# Mutation by mutation: a minibinder for a DUF2642 protein

The target is a DUF2642 domain-containing protein from Priestia, and the sequence here may be just one domain of it. Its binding site is built mostly from β-strands, with exposed hydrophobic side chains bordered by polar and charged ones. All structures and binding outcomes here are computational predictions, and none has been measured.

Target sequence: MALIYGNSGNSANSNVIPGNSNSPITGENPCSCTTSDDFRNYLLTLQSQRVRITTSSEEFSGILLAIKSDYIVLAENQGSLVLIPISKIRTVAEI

The binder has 63 residues and meets the site with two helices and the loops and short strand between them.

Starting design: PPPGESDASLTRRLLNIADREERKRGISPDEVDGIVRIHTPRARRLIRRVQRVLAAGRDAANN

Predicted complex (target, then binder):
């Protein structure tokens, strides 16, 4: 019984947690680590400020004009309006 | 300064433009991967004015 996979009924106590307690993290909600709410609140503090916004594939720089429910409106430095879905934003930094 | 020339007033005019273009999602050739860029002369003009108003406010801190 040195190394067995798919075994049922045997207790392997080196790398396997007994299957009777596998939900230990249900009580961490009081920390309020909801990234989307925290992120949206952070965006609101940057309204009318100059920011750098990154997505998974692009970077934008300009003035954060507004934060809508699903997207933000950015006035790019070169004079374009850009509508960026909040779900696509990876980072925001004030510049 | 006229009350209609504030950065808040200019921003509202830009947001009206953005709202119209957002309603054209799905038929706009400028939409890429859910990101919409708007390159109208009116938007460019308003953005330049907002940038000037905000830059002037930063310079005024050093009277």
């Amino acid at each position: 019984m040195a190394l067995i996979y798919g075994n049922s009924g045997n207790s392997a106590n080196s790398n396997v947690i007994p299957g009777n307690s596998n939900s230990p993290i249900t009580g961490e909600n009081p920390c309020s680590c909801t990234t989307s709410d925290d992120f949206r609140n952070y965006l609101l503090t940057l309204q009318s400020q100059r920011v750098r916004i990154t997505t998974s594939s692009e970077e934008f720089s300009g003035i954060l004009l507004a934060i809508k429910s699903d997207y933000i409106v950015l006035a790019e430095n070169q004079g374009s309006l850009v509508l960026i879905p909040i779900s696509k934003i990876r980072t925001v930094a004030e510049i | 300064p006229p009350p209609g020339e504030s950065d808040a007033s200019l921003t509202r005019r830009l947001l009206n433009i953005a709202d119209r273009e957002e309603r054209k999602r799905g038929i706009s050739p400028d939409e890429v991967d859910g990101i919409v860029r708007i390159h109208t002369p009116r938007a460019r003009r308003l953005i330049r004015r907002v940038q000037r108003v905000l830059a002037a406010g930063r310079d005024a801190a050093n009277n």

In the starting model, the binder's first helix lies across target residues Leu65, Ala66, Val73, Leu81 and Leu83. Its strand pairs with the backbone of the target's Leu81 and Leu83, and its second helix covers the target's Ile63, Ala75 and Gly79 to Leu81. Each trial mutates the working design, the best binder so far, and is compared with it.

## Trial 1: I38S and I47Y

Together, I38S and I47Y are strongly disfavored by the calculation. Both binder isoleucines originally touch the target's Leu81. The variant cannot be placed reliably, so its contacts are unknown. Serine may give up hydrophobic contact, or tyrosine may be too large.

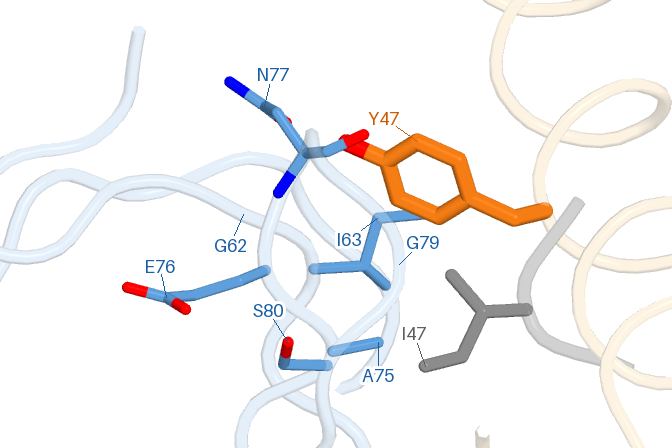
I47Y laid onto the earlier design's pose near target Ile63, Ala75 and Gly79, with the old side chain gray, the new one orange and target residues blue. Throughout, dashed lines are the polar contacts of just the one model drawn; only those that persist from model to model count as bonds in the text.

## Trial 2: I47W and R58E

With I47W and R58E, predicted affinity decreases. Tryptophan reaches the target's Ile63 and Asn77 but leaves Ala75, Ser80 and Leu81, and the binder's Leu14 and Ile17 also lose Leu81. That disruption may outweigh any relief from removing a positive charge near the target's Arg50.

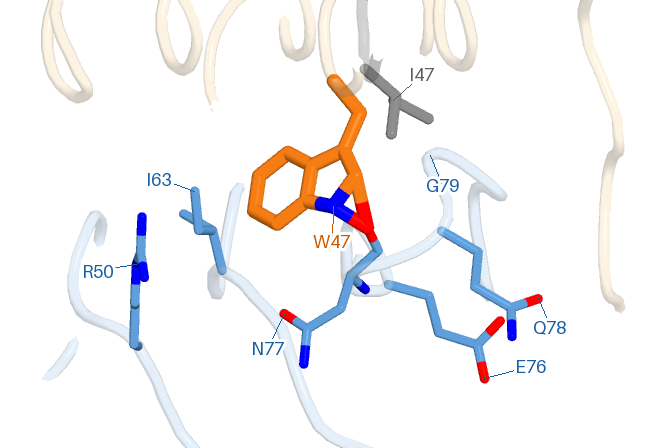
I47W near target Ile63, Asn77 and Gly79, with the old binder laid onto the new pose.

## Trial 3: D7L and E31H

The variant with D7L and E31H comes out ahead in the prediction and becomes the working design. Neither acidic residue had a steady partner. Now the binder's Leu7 grazes target Ser48, and its His31 hydrogen-bonds to target Asp70. Histidine plausibly suits an acidic neighbor better than glutamate does, but either mutation could supply the gain.

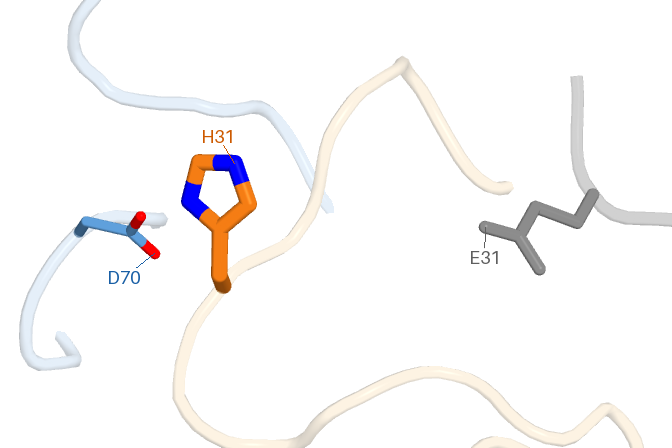
E31H beside target Asp70, with the old binder laid onto the new pose.

## Trial 4: H39V

H39V is predicted to be neutral and is not kept. The loop histidine hydrogen-bonds to the target's Ser80 and Gly79 backbone, while valine only brushes Ser80. Those bonds apparently add little, perhaps because water can replace them.

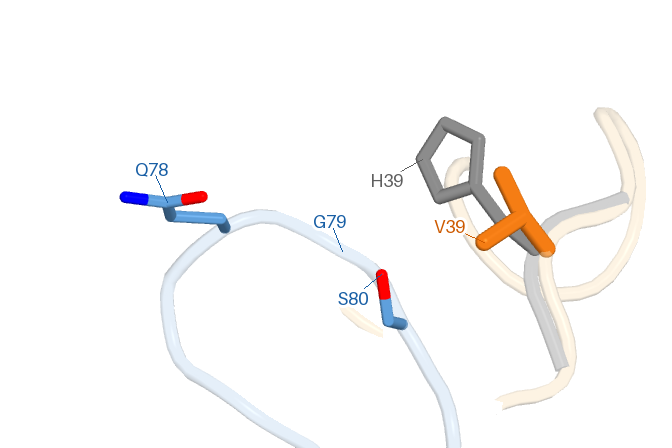
H39V beside target Gln78, Gly79 and Ser80.

## Trial 5: R37F

R37F leaves predicted affinity about the same, so arginine stays. This strand position trades salt bridges to the target's Glu58 and Glu76 for hydrophobic contact with its Phe60 and Val82. The two kinds of interaction seem to be of similar value here.

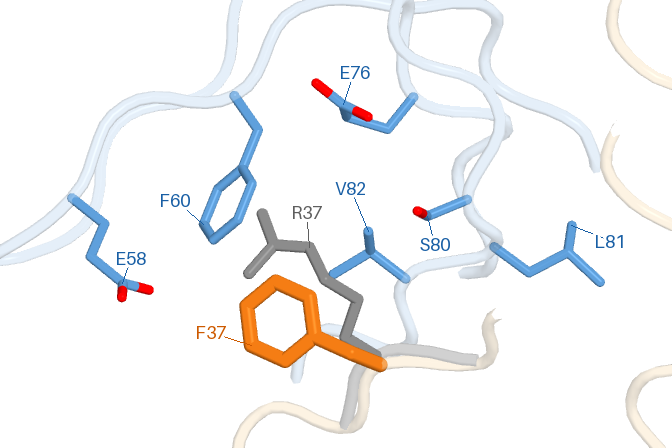
R37F among target Glu58, Phe60, Glu76 and Val82.

## Trial 6: R44M and I47L

The combination of R44M and I47L is predicted to destabilize the complex. Methionine makes lighter contact with the target's Gly79 than arginine does. Leucine keeps the target's Ala75 and Gly79 and adds Glu76, but loses Ser80 and Leu81. Isoleucine's branching may matter, though the pair does not isolate it.

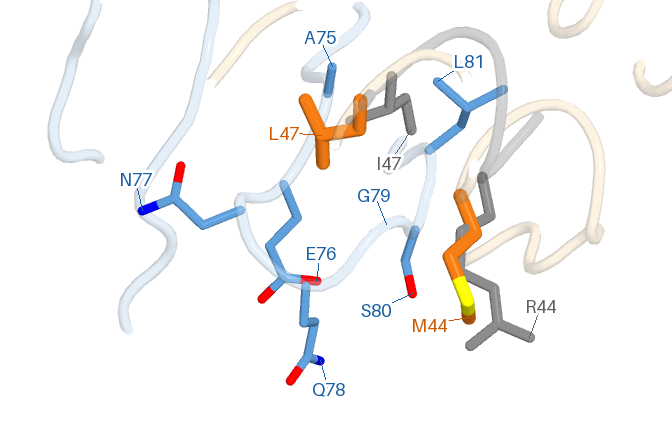
I47L and R44M along the target segment from Ala75 to Leu81.

## Trial 7: E22L

E22L increases predicted affinity and joins the working design. This first-helix position gives up a hydrogen bond to the target's Tyr71 and still rests against its Leu83. A likely reason for the gain is that shielding a charge from water is costly, whereas leucine sits comfortably beside another leucine.

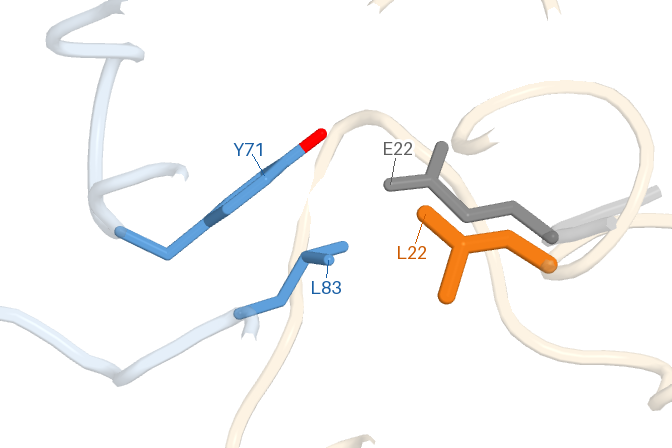
E22L beside target Tyr71 and Leu83.

## Trial 8: L7Q and A43K

With L7Q and A43K, the binder comes out far behind in the prediction. Its Leu7 and Ala43 touch the target's Ser48 and Leu81, respectively, and neither replacement finds a lasting partner. The binder's Leu14 loses Leu81 too. A long, charged lysine may fit poorly where alanine meets a hydrophobic surface, and glutamine may share the blame.

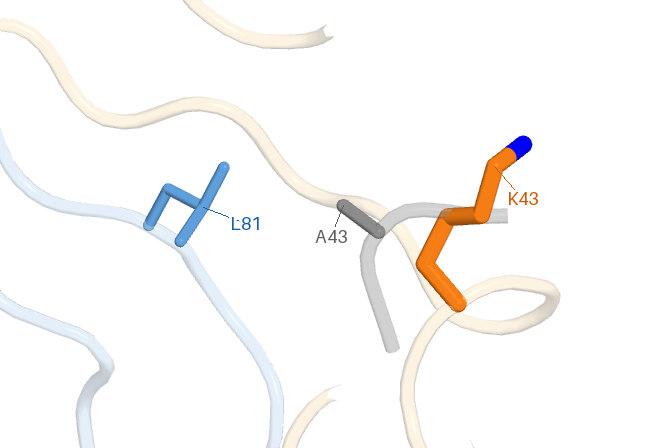
A43K beside target Leu81.

## Trial 9: L14P and R44P

L14P with R44P is predicted to be highly deleterious. The binder's Pro14 only skims target Leu65 and Leu81, which leucine covered, although its Pro44 sits against target Gly79. Proline lacks the backbone hydrogen that helical bonding needs, so placing one in each helix probably strains the fold.

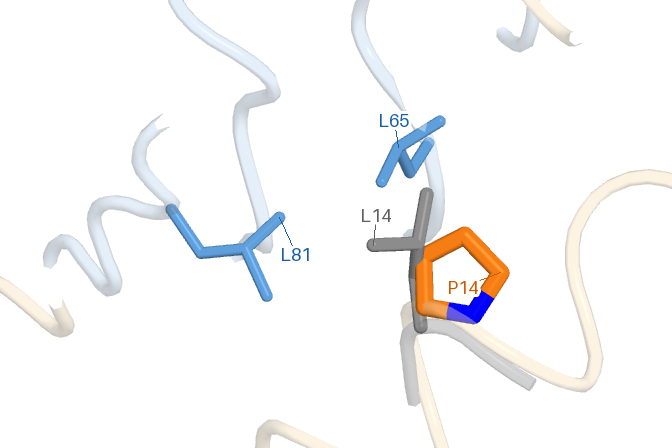
L14P facing target Leu65 and Leu81.

## Trial 10: V36I

V36I is neither favored nor disfavored by the calculation, and valine remains. Both residues pair with the target's Leu83 through the backbone, an interaction that an extra side-chain carbon need not disturb.

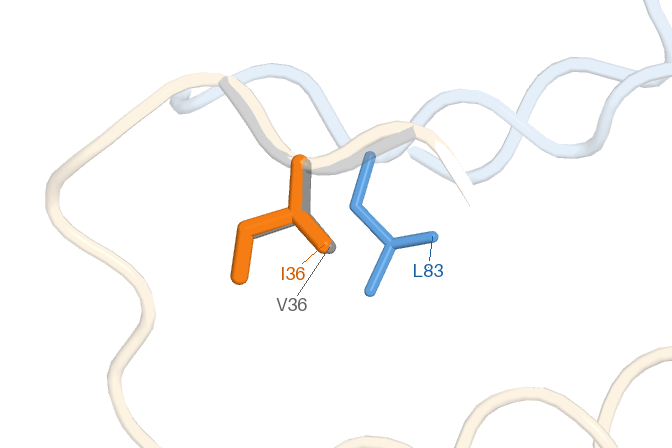
V36I alongside target Leu83.

## Trial 11: L15Y and V36Y

When L15Y and V36Y are combined, predicted affinity decreases sharply. The binder's Tyr15 meets the target's Lys68 in place of Ala66 and Val73, while its Tyr36 preserves the strand pairing. Leaving that hydrophobic patch is a plausible cost, though bulk at either position could contribute.

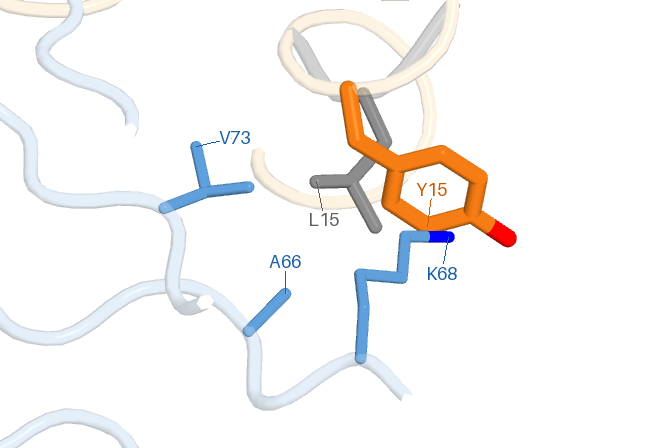
L15Y near target Ala66, Lys68 and Val73.

## Trial 12: L54V and G57R

L54V and G57R together are predicted to stabilize the complex, and both are carried forward. Valine keeps the target's Ile63 and adds its Arg50, while the binder's Arg58 gains a hydrogen bond to the backbone of target Ile95. The new Arg57 has no steady target contact, but arginine favors helices more than glycine does. Either effect could explain the gain.

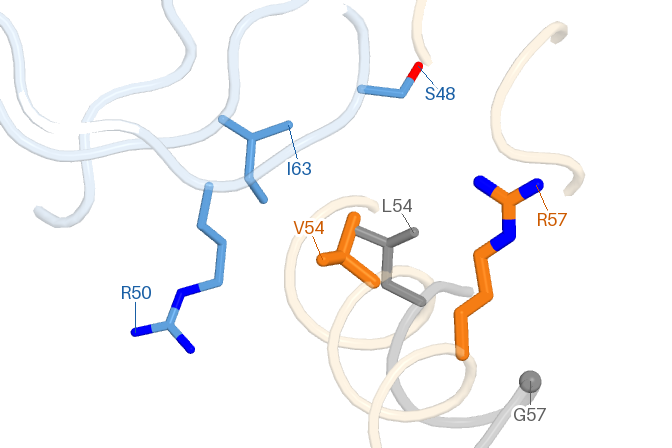
L54V and G57R near target Ser48, Arg50 and Ile63.

## Trial 13: H39T

H39T comes out level in the prediction, so histidine stays. Threonine preserves the hydrogen bond to the target's Ser80. Since valine also tied without that bond, the position looks tolerant.

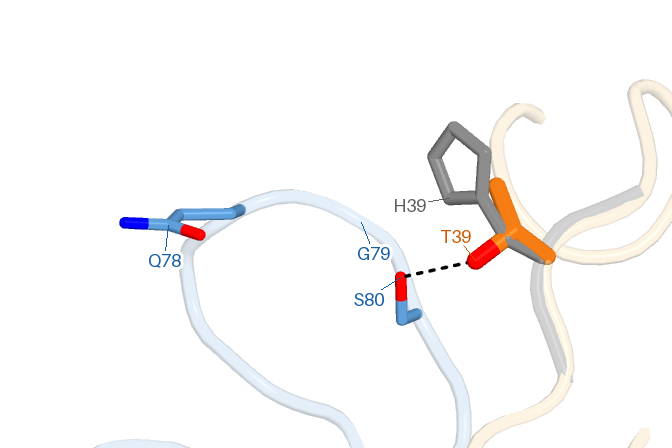
H39T beside target Gln78, Gly79 and Ser80.

## Trial 14: D19F and I35W

D19F with I35W is strongly disfavored by the calculation. The binder's Phe19 only grazes target Lys68 and Tyr71. Tryptophan extends beyond the target's Phe60 to Glu58, Val82 and Ile84, while the binder's loop loses its hydrogen bonds to target Ser69 and Asp70. The added bulk may displace the loop, though the two mutations cannot be separated.

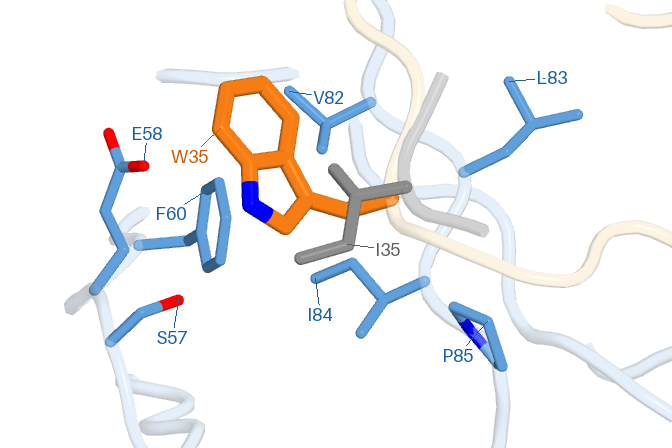
I35W among target Glu58, Phe60, Val82 and Ile84.

## Trial 15: L7N

L7N is predicted to be deleterious. Asparagine forms a hydrogen bond with the target's Ser48, which leucine only brushes, so the contacts do not explain the loss. Asparagine's weaker preference for helices might.

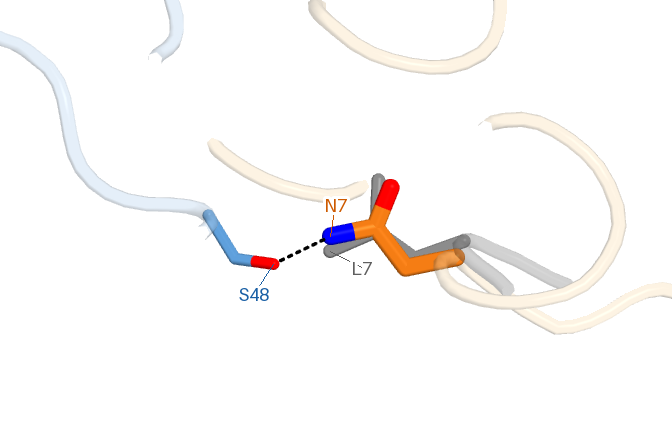
L7N beside target Ser48.

## Trial 16: L15F

L15F comes out behind in the prediction. Phenylalanine keeps the target's Ala66 and Val73 and adds Lys68, but the binder's loop loses backbone hydrogen bonds to target Ser69 and Asp70. Along with the earlier tyrosine variant, this suggests that a ring fits here less well than leucine.

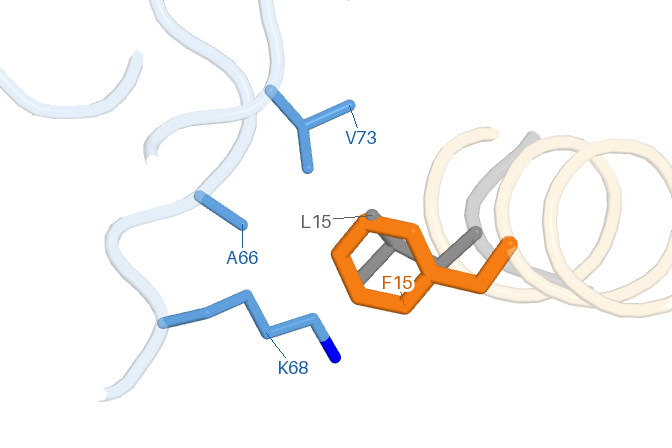
L15F near target Ala66, Lys68 and Val73.

## Trial 17: H31Y

With H31Y, predicted affinity hardly moves, and the mutation is not adopted. Tyrosine gives up histidine's hydrogen bond to the target's Asp70, and the same loop backbone bonds disappear as with L15F. Losing those bonds is therefore unlikely to explain the earlier declines by itself.

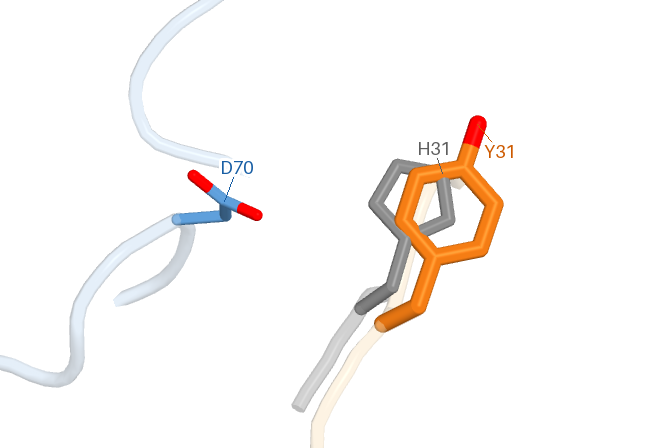
H31Y beside target Asp70.

## Trial 18: L14Y and V32A

L14Y plus V32A is predicted to destabilize the complex greatly. Tyrosine retains the target's Leu65 and Leu81 and reaches Ala75, while the binder's Ile47 loses target Ser80 and Leu81, suggesting crowding between the helices. Alanine still touches target Tyr71 but lacks the backbone bond to Asp70, and may also contribute.

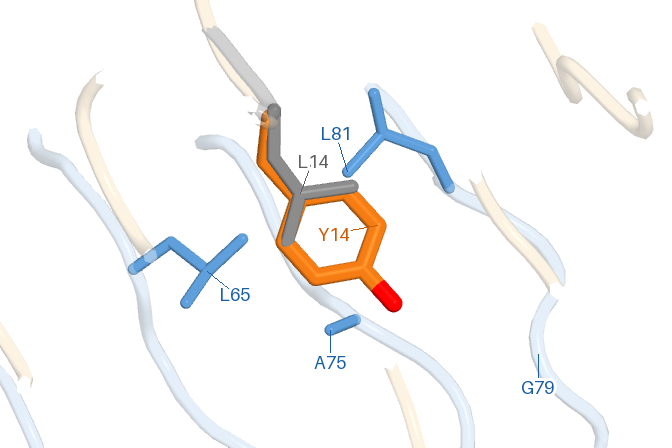
L14Y among target Leu65, Ala75 and Leu81.

## Trial 19: L22K and P29I

L22K with P29I is disfavored by the calculation. Lysine hydrogen-bonds to the target's Tyr71 but puts a charge back against its Leu83, much as glutamate did. Isoleucine keeps proline's backbone bond to Tyr71. The charge is a likely cost, though the loop may also miss proline's rigidity.

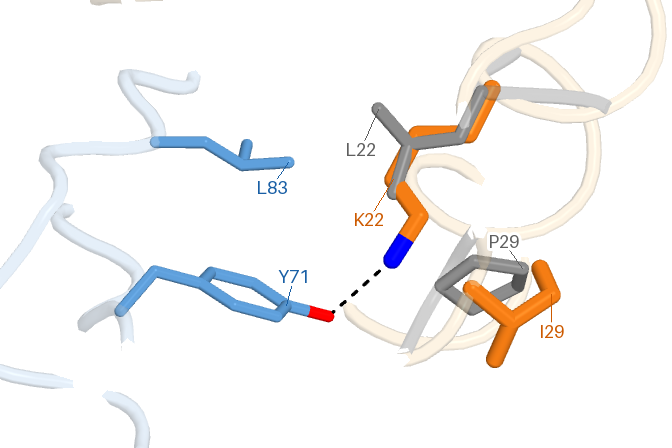
L22K and P29I near target Tyr71 and Leu83.

## The resulting design

The best design of the series carries D7L, E22L, E31H, L54V and G57R. It comes out far ahead of the start in the prediction, and its interface is modeled with confidence.

Final design: PPPGESLASLTRRLLNIADRELRKRGISPDHVDGIVRIHTPRARRLIRRVQRVVAARRDAANN

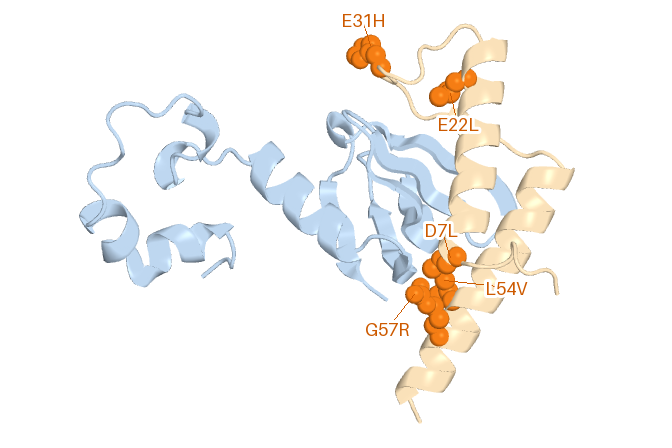
The whole final complex, with the target pale blue, the binder pale orange and the side chains that differ from the start as orange spheres.

## What this target wants from a binder

The predictions favor modestly sized aliphatic side chains over the target's hydrophobic strands. On the binder's first helix, Leu14 covers target Leu65 and Leu81, Leu15 covers target Ala66 and Val73, and Leu22 meets target Leu83. Single mutations support leucine over phenylalanine at position 15, over glutamate at 22 and over asparagine at the more peripheral position 7.

On the second helix, the favored design has a small Ala43 against target Leu81, Ile47 between target Ala75 and Leu81, and Val50 and Val54 on target Ile63. Mutations in this helix all came in pairs, so individual preferences are less certain.

Between the helices, the binder's Val36 and Ile38 pair with the target's backbone, a job suited to β-branched residues, and its Ile35 meets target Phe60. Nearby there is more freedom: the calculation accepts histidine or tyrosine at binder position 31, arginine or phenylalanine at 37, and histidine, valine or threonine at 39.

The predictions argue against prolines within the helices, charges pressed onto the target's Leu81 or Leu83, and aromatic rings at binder positions 14, 15, 35 and 47, although much of that evidence comes from paired mutations. An extra hydrogen bond or a longer reach does not reliably raise predicted affinity, so preserving the hydrophobic fit looks the safer priority.